A nanobody against an Smr domain-containing protein

The nanobody covers a patch formed by two helical stretches and neighbouring loop residues, where arginines lie among nonpolar side chains. This surface belongs to the target, an Smr domain-containing protein from a Lachnospiraceae bacterium. Every structure and effect on binding described here is a computed estimate, not a measurement.

Target: MEERIKLVLSETDVERMDFTVEDVVTVNVHGLSRSAMVRLLKNVACICRQSFTMRIIHGFNHGTILKDTVRTEGIFSRTYKIVPDQTNPGVTMLVFA

Starting nanobody: QVQLQESGGGSVQAGGSLRLSCVASGSISGIVATDWYRQAPGKQRELVAGISFFGTTEYGDFVKGRFTISRDNAKNTVYLQMDSLKPEDTAVYYCAALTLDEGGYVNDYWGHGTQVTVSS

Backbone model:
């Protein structure tokens, strides 16, 4: 996943990501507009064709727009499950089948 | 939009070779990676090989040096050379491409597939 993402996405986008956990792509979307976040997340889901978890760090300090968007069903055309983090309201997991 | 057409599939005995071709047409200037996937009946689709715009290659673990992906830019064609074929390699082989459009979106395109059958 990491090698393909680094070849396709910009350095700025890759700097928002962490790949240290196997089969997990962590994406920090704090500070992005809603549309910029959706584009980035759709691109990651398109590149990573296998089953994986996208761990999204969206925060909630300046409203909940990013959180609510990530937690809305139907954003991605792939089969996936939305799993809010139980202890950190600024984190959501998307589990792609 | 990108159209992908696979060819070169067929039947071969174990230990034989085949070369698959994937010809890309349409808005091909945006292609950033081209890959081969395979799917056997009752199994999930799995990566066989991929080649990036810059020529970086990757292979599925099961390949173990038996297959080679290559690209001919003049013909807009990506090849999969398959050597030392085994009955386990029997599957439909799909060409897939990733594009990056002017709006910054990655798009995914698939061919129709070509059957490869390896007899023992």
């Amino acid at each position: 996943m990491e090698e393909r993402i680094k070849l396709v996405l910009s350095e700025t986008d890759v700097e928002r990501m962490d790949f240290t956990v196997e089969d997990v792509v962590t994406v920090n979307v704090h500070g992005l507009s809603r549309s910029a976040m959706v584009r980035l997340l759709k691109n990651v889901a398109c590149i990573c064709r296998q089953s994986f978890t996208m761990r999204i760090i969206h925060g909630f300090n300046h409203g909940t727009i990013l959180k609510d968007t990530v937690r809305t069903e139907g954003i991605f055309s792939r089969t996936y499950k939305i799993v809010p983090d139980q202890t950190n309201p600024g984190v959501t997991m998307l589990v792609f089948a | 939009q990108v159209q992908l057409q696979e060819s070169g599939g067929g039947s071969v005995q174990a230990g034989g070779s085949l070369r698959l071709s994937c010809v890309a047409s349409g808005s091909i200037s945006g292609i950033v990676a081209t890959d081969w996937y395979r799917q056997a009946p009752g199994k999930q689709r799995e990566l066989v090989a991929g080649i990036s715009f810059f020529g970086t290659t990757e292979y599925g673990d099961f390949v173990k040096g038996r297959f080679t992906i290559s690209r001919d830019n003049a013909k807009n064609t990506v090849y999969l050379q398959m050597d030392s074929l085994k009955p386990e390699d029997t599957a439909v082989y799909y060409c897939a491409a990733l594009t990056l459009d002017e709006g910054g979106y990655v798009n995914d395109y698939w061919g129709h597939g070509t059957q490869v059958t390896v007899s023992s």

Numbering runs sequentially along each chain, not by an antibody scheme. Each variant makes one swap in the nanobody and is compared with the baseline, the best design so far.

Problem: Val106 in CDR3 rests against the target's Asn43, Cys46 and Ile47, and its backbone hydrogen-bonds to Asn43. What does Val106Leu do?

Solution: The variant ranks about level, so valine stays. Leucine keeps those contacts and reaches the target's Val8, suggesting room for a slightly longer nonpolar side chain.

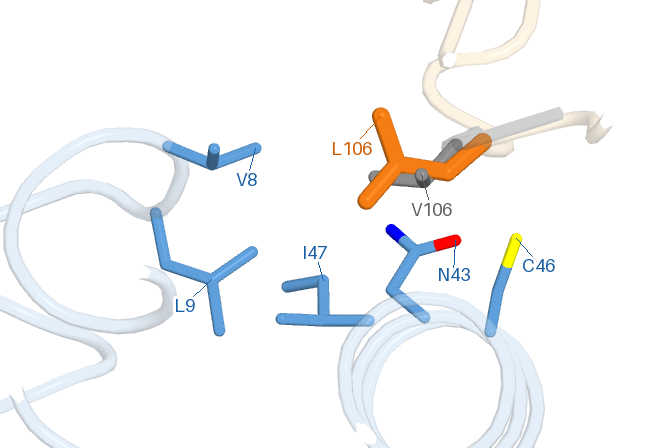
Val106Leu, old side chain gray and new orange, with target Val8, Asn43, Cys46 and Ile47 in blue. Dashes in these pictures mark polar contacts in a single prediction; the text goes by what most predictions agree on, which may be fewer bonds.

Problem: What if the same valine, lying on the target's Cys46 and Ile47, turns small and polar with Val106Ser?

Solution: The predicted loss is large, and the nanobody cannot be placed reliably. Serine probably offers too little nonpolar surface to cover this patch.

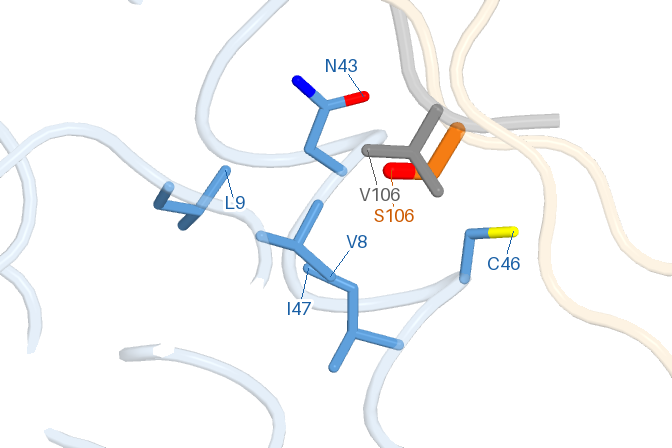
Val106Ser with target Asn43, Cys46 and Ile47.

Problem: Leu100 in CDR3 only grazes the target's Val8. How does Leu100Ala fare?

Solution: It is a poorer predicted binder. Alanine makes no lasting contact with the target. So light a touch hardly explains the loss, though leucine may also support the loop.

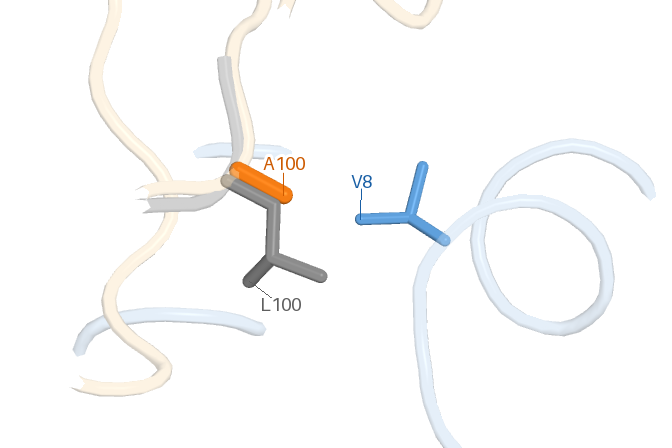
Leu100Ala with target Val8.

Problem: Leu98 in CDR3 lies against the target's Cys46, Ile47 and Arg49. What follows from Leu98Thr?

Solution: The variant scores far below the baseline, with no dependable binding arrangement. Shorter and more polar, threonine likely fills this space badly.

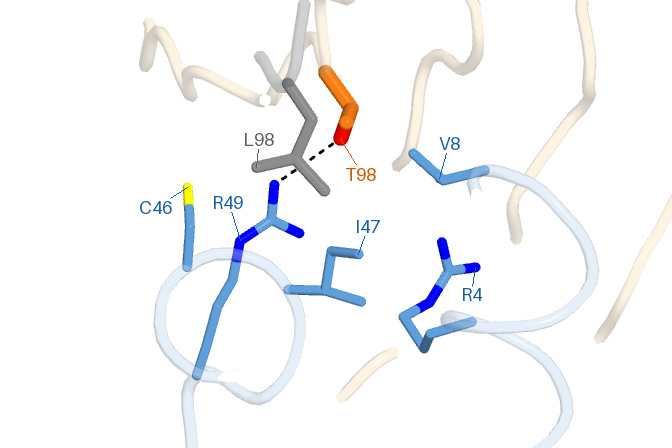
Leu98Thr with target Cys46, Ile47 and Arg49.

Problem: Back at Val106, beside the target's Asn43, Cys46 and Ile47, what is the effect of Val106Arg?

Solution: It ranks far worse, and its position on the target is uncertain. A long, charged side chain presumably suits this patch no better than serine does.

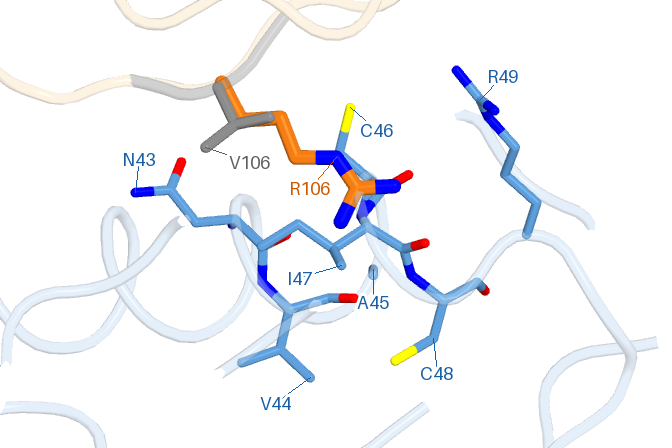
Val106Arg, laid onto the earlier design's pose, with target Asn43, Cys46 and Ile47.

Problem: Ala97 in CDR3 has only marginal contact with the target's Arg49. What does Ala97Ile change?

Solution: The modelled interface deteriorates. Isoleucine is just as marginal to Arg49, so the contacts give no explanation; its bulk may disturb the base of the loop.

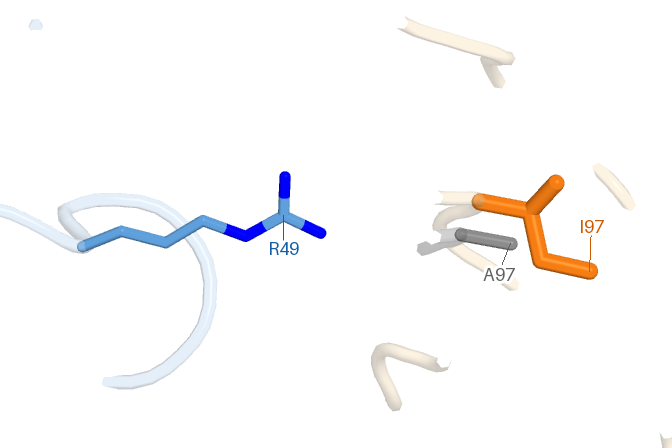
Ala97Ile with target Arg49.

Problem: Asp108 in CDR3 forms a salt bridge with the target's Arg49. What happens when Asp108Asn removes the charge?

Solution: The variant is a better predicted binder and becomes the baseline. Asparagine hydrogen-bonds to Arg49 and to the backbone of the target's Cys46, and nestles against both residues. Its amide can donate a hydrogen bond as well as accept one, which may outweigh the lost charge pairing.

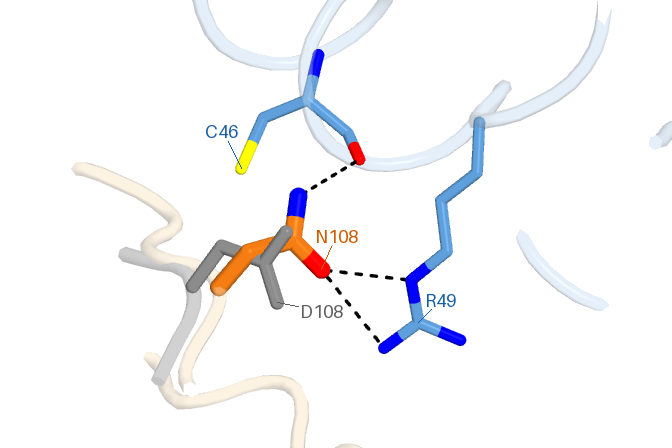
Asp108Asn with target Cys46 and Arg49.

Problem: In this baseline, Leu98 touches the target's Cys46 and Arg49. How does the large ring of Leu98Trp compare?

Solution: It brings a large predicted loss. Tryptophan reaches the target's Val8, Cys46 and Ile47, but the nanobody's Asp35 loses its salt bridge to Arg49, and framework residue Tyr37 loses its packing there. The ring seems to shift the interface away from that arginine.

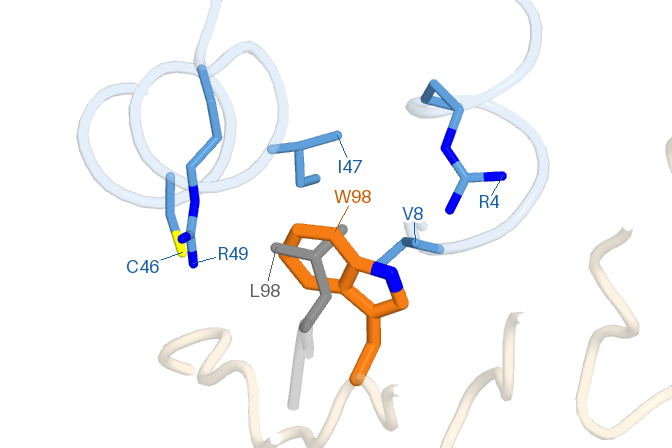
Leu98Trp with target Val8, Cys46, Ile47 and Arg49.

Problem: Tyr105 in CDR3 leans on the target's Arg39. Where does Tyr105Thr rank?

Solution: It ranks worse. Threonine merely brushes the target's Arg39 and Asn43, and probably cannot replace the broad surface that a ring presents to arginine.

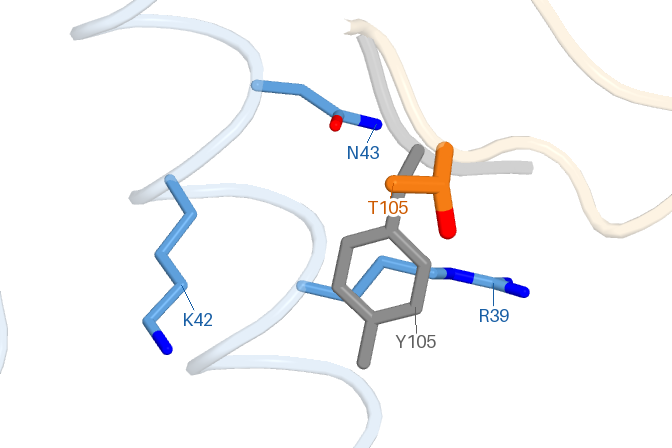
Tyr105Thr with target Arg39, Lys42 and Asn43.

Problem: Asp35 in CDR1 forms salt bridges with the target's Arg4 and Arg49. What comes of Asp35Tyr?

Solution: This is a much poorer predicted binder, without a trustworthy placement. The likely cost is the negative charge between the arginines, perhaps compounded by crowding.

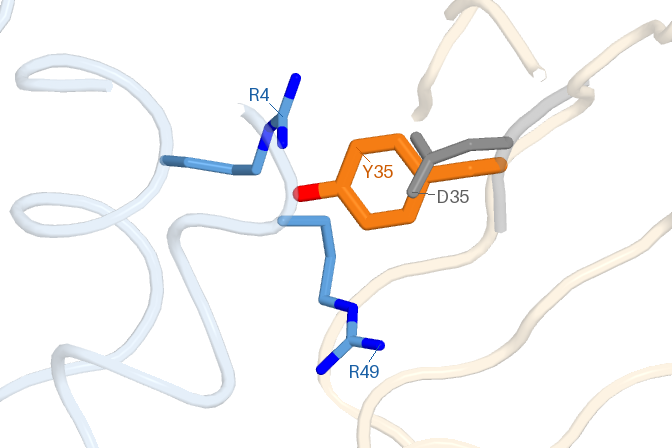
Asp35Tyr with target Arg4 and Arg49.

Problem: Ile51 in CDR2 scarcely meets the target's Arg4. What does a negative charge do here, in Ile51Asp?

Solution: The ranking hardly moves, and isoleucine stays. Aspartate seems too remote to pair with Arg4, while the nanobody's Ser52 loses contact with the target's Leu7.

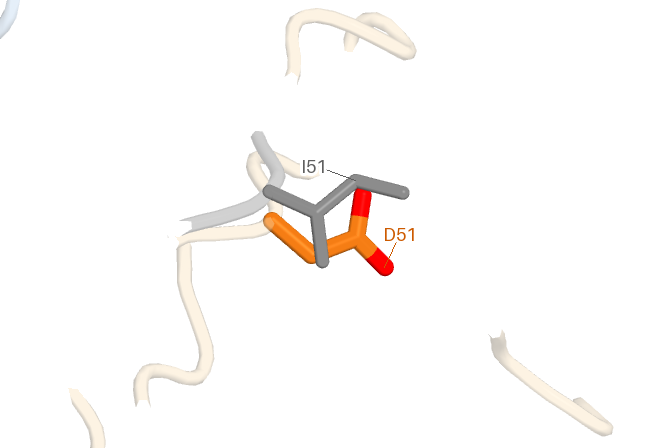
Ile51Asp, with no target residue close enough to be drawn.

Problem: Ala96, at the start of CDR3, is just within reach of the target's Arg49. How much does Ala96Gly matter?

Solution: The modelled interface deteriorates sharply. Glycine has no steady target contact, and packing on the target's Arg4 and Leu7 is rearranged elsewhere. Added flexibility may unsettle the nanobody's binding face.

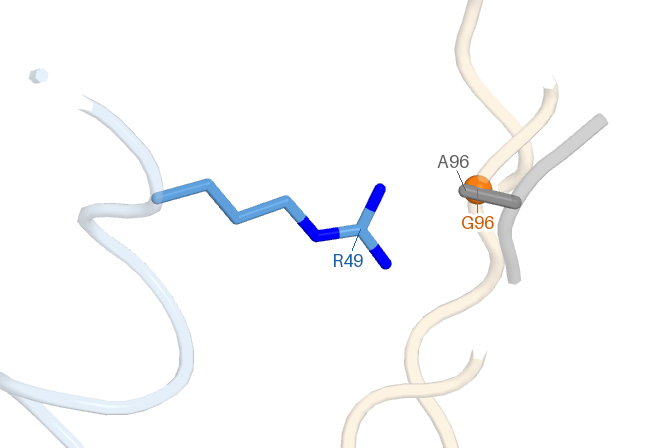
Ala96Gly with target Arg49.

Problem: Ala33 in CDR1 sits against the target's Arg4. What is the result of Ala33Phe?

Solution: The variant scores above the baseline and replaces it, with Asn108 retained. Phenylalanine spans the target's Arg4, Leu7 and Val8, plausibly covering nonpolar surface that alanine leaves open. The nanobody's Tyr37 also gains a hydrogen bond to Arg49, although Asn108 no longer packs against that residue.

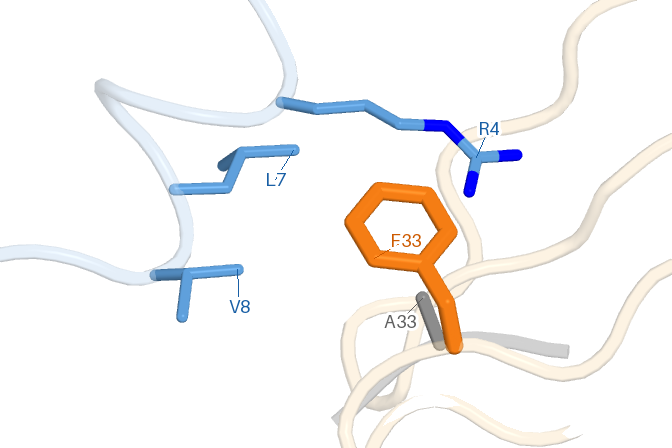
Ala33Phe with target Arg4, Leu7 and Val8.

Problem: Leu98 now rests on the target's Ile47. What about Leu98Asn, similar in size but polar?

Solution: It ranks far worse. Asparagine hydrogen-bonds to the target's Arg49 but leaves Ile47, and the bond apparently cannot make up for leucine's nonpolar fit.

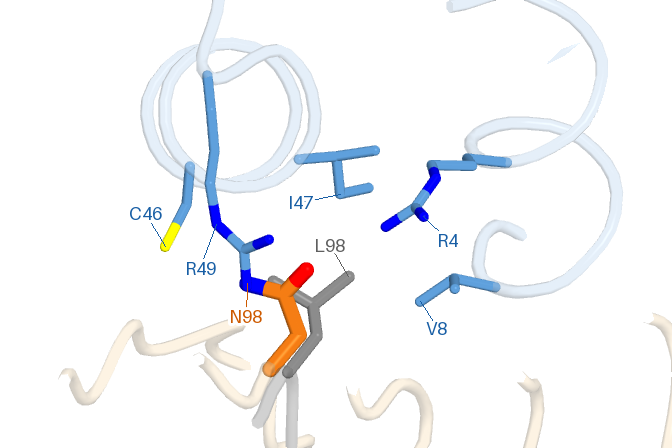
Leu98Asn with target Ile47 and Arg49.

Problem: Glu58 in CDR2 makes a salt bridge with the target's Arg4. How does Glu58Ile affect the design?

Solution: There is no clear predicted change, so glutamate stays. Isoleucine packs against the target's Glu3 instead. The lost bridge may be offset by that packing and by removing a negative charge near Glu3.

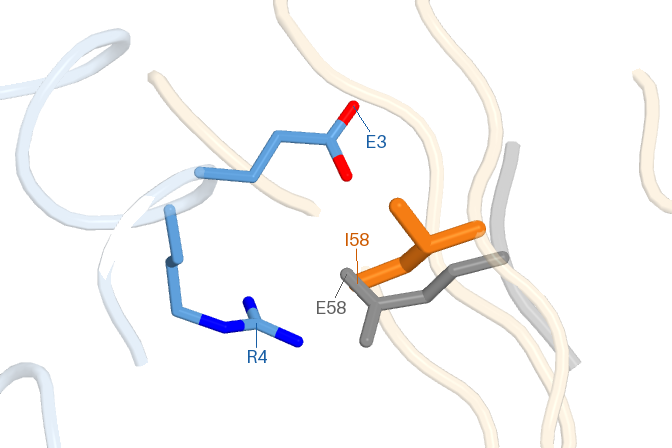
Glu58Ile with target Glu3 and Arg4.

Problem: Phe33 covers the target's Arg4, Leu7 and Val8. What does Phe33Ile do?

Solution: The two score about alike, and phenylalanine is kept. Isoleucine holds on to Arg4 and Val8 without Leu7, suggesting that nonpolar bulk matters more than an aromatic ring.

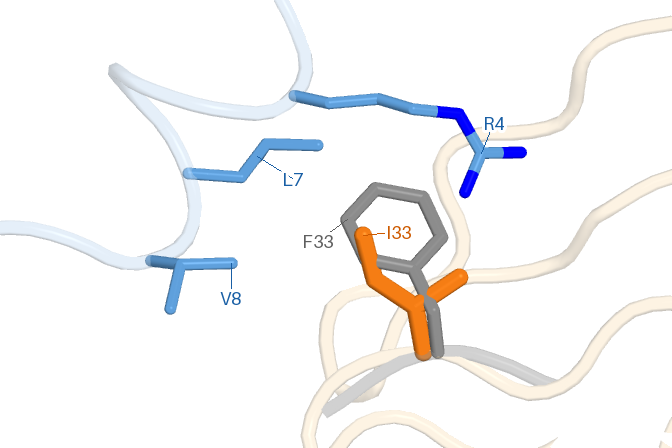
Phe33Ile with target Arg4, Leu7 and Val8.

Problem: Asp35 still bridges the target's Arg4 and Arg49. How does a compact nonpolar residue fare, in Asp35Val?

Solution: The variant falls far below the baseline. Valine only skims Arg4, the nanobody's Tyr37 and Asn108 lose their hydrogen bonds to Arg49, and its Arg45 comes near that like charge. Since both tyrosine and valine do badly, the missing negative charge is a likelier cause than size.

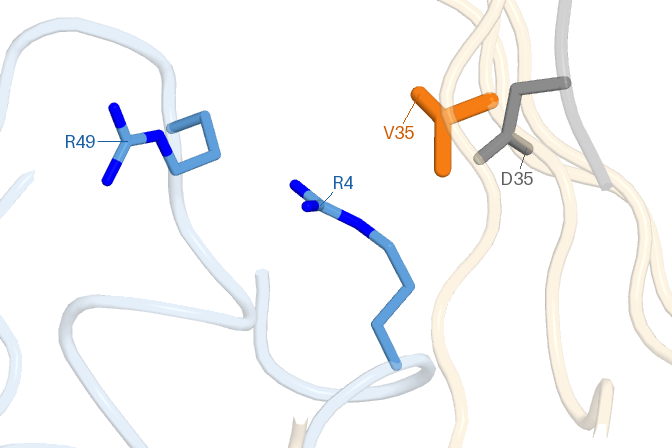
Asp35Val with target Arg4 and Arg49.

Problem: Leu98 remains against the target's Ile47. What happens with the longer amide of Leu98Gln?

Solution: The result is a predicted loss, though milder than with asparagine. Glutamine hydrogen-bonds to the target's Arg4 and to the backbone of Cys46 and Ile47, and lies along Arg49. These contacts seem to compensate only partly for replacing leucine.

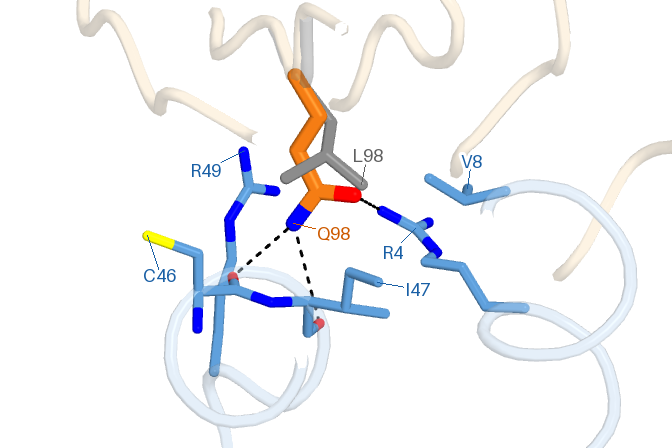
Leu98Gln with target Arg4, Cys46, Ile47 and Arg49.

The best design overall carries Asp108Asn and Ala33Phe. It ranks far better than the starting nanobody, and its interface is predicted with confidence.

Final nanobody: QVQLQESGGGSVQAGGSLRLSCVASGSISGIVFTDWYRQAPGKQRELVAGISFFGTTEYGDFVKGRFTISRDNAKNTVYLQMDSLKPEDTAVYYCAALTLDEGGYVNNYWGHGTQVTVSS

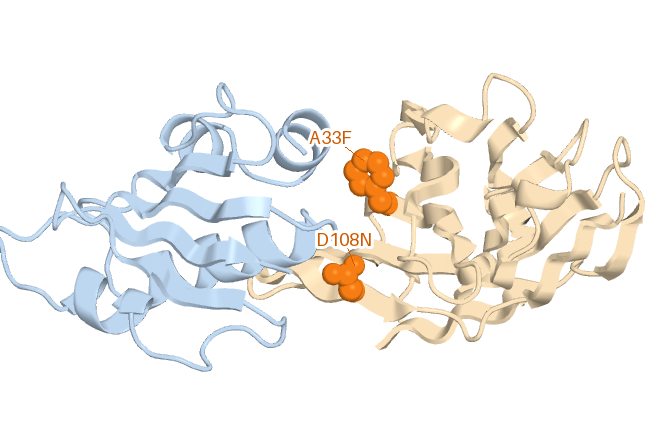
The whole final complex, target pale blue and nanobody pale orange, with the side chains that differ from the start as orange spheres.

For this target, the predictions favor a charged anchor surrounded by well-fitted nonpolar residues. The anchor is the nanobody's Asp35, between the target's Arg4 and Arg49, with Tyr37 and a neutral Asn108 also hydrogen-bonding to Arg49. They favor phenylalanine or isoleucine at nanobody position 33 over the target's Arg4 and Val8, leucine at 98 beside Ile47, valine or leucine at 106 against Asn43, Cys46 and Ile47, and tyrosine at 105 on Arg39. Nanobody positions 51 and 58 tolerate the swaps tried.

The predictions disfavor removing the charge at 35, placing polar residues at 98 or 106, and enlarging 98 to tryptophan, even where new contacts appear. They also favor leaving Ala96, Ala97 and Leu100 in place, although these nanobody residues hardly touch the target.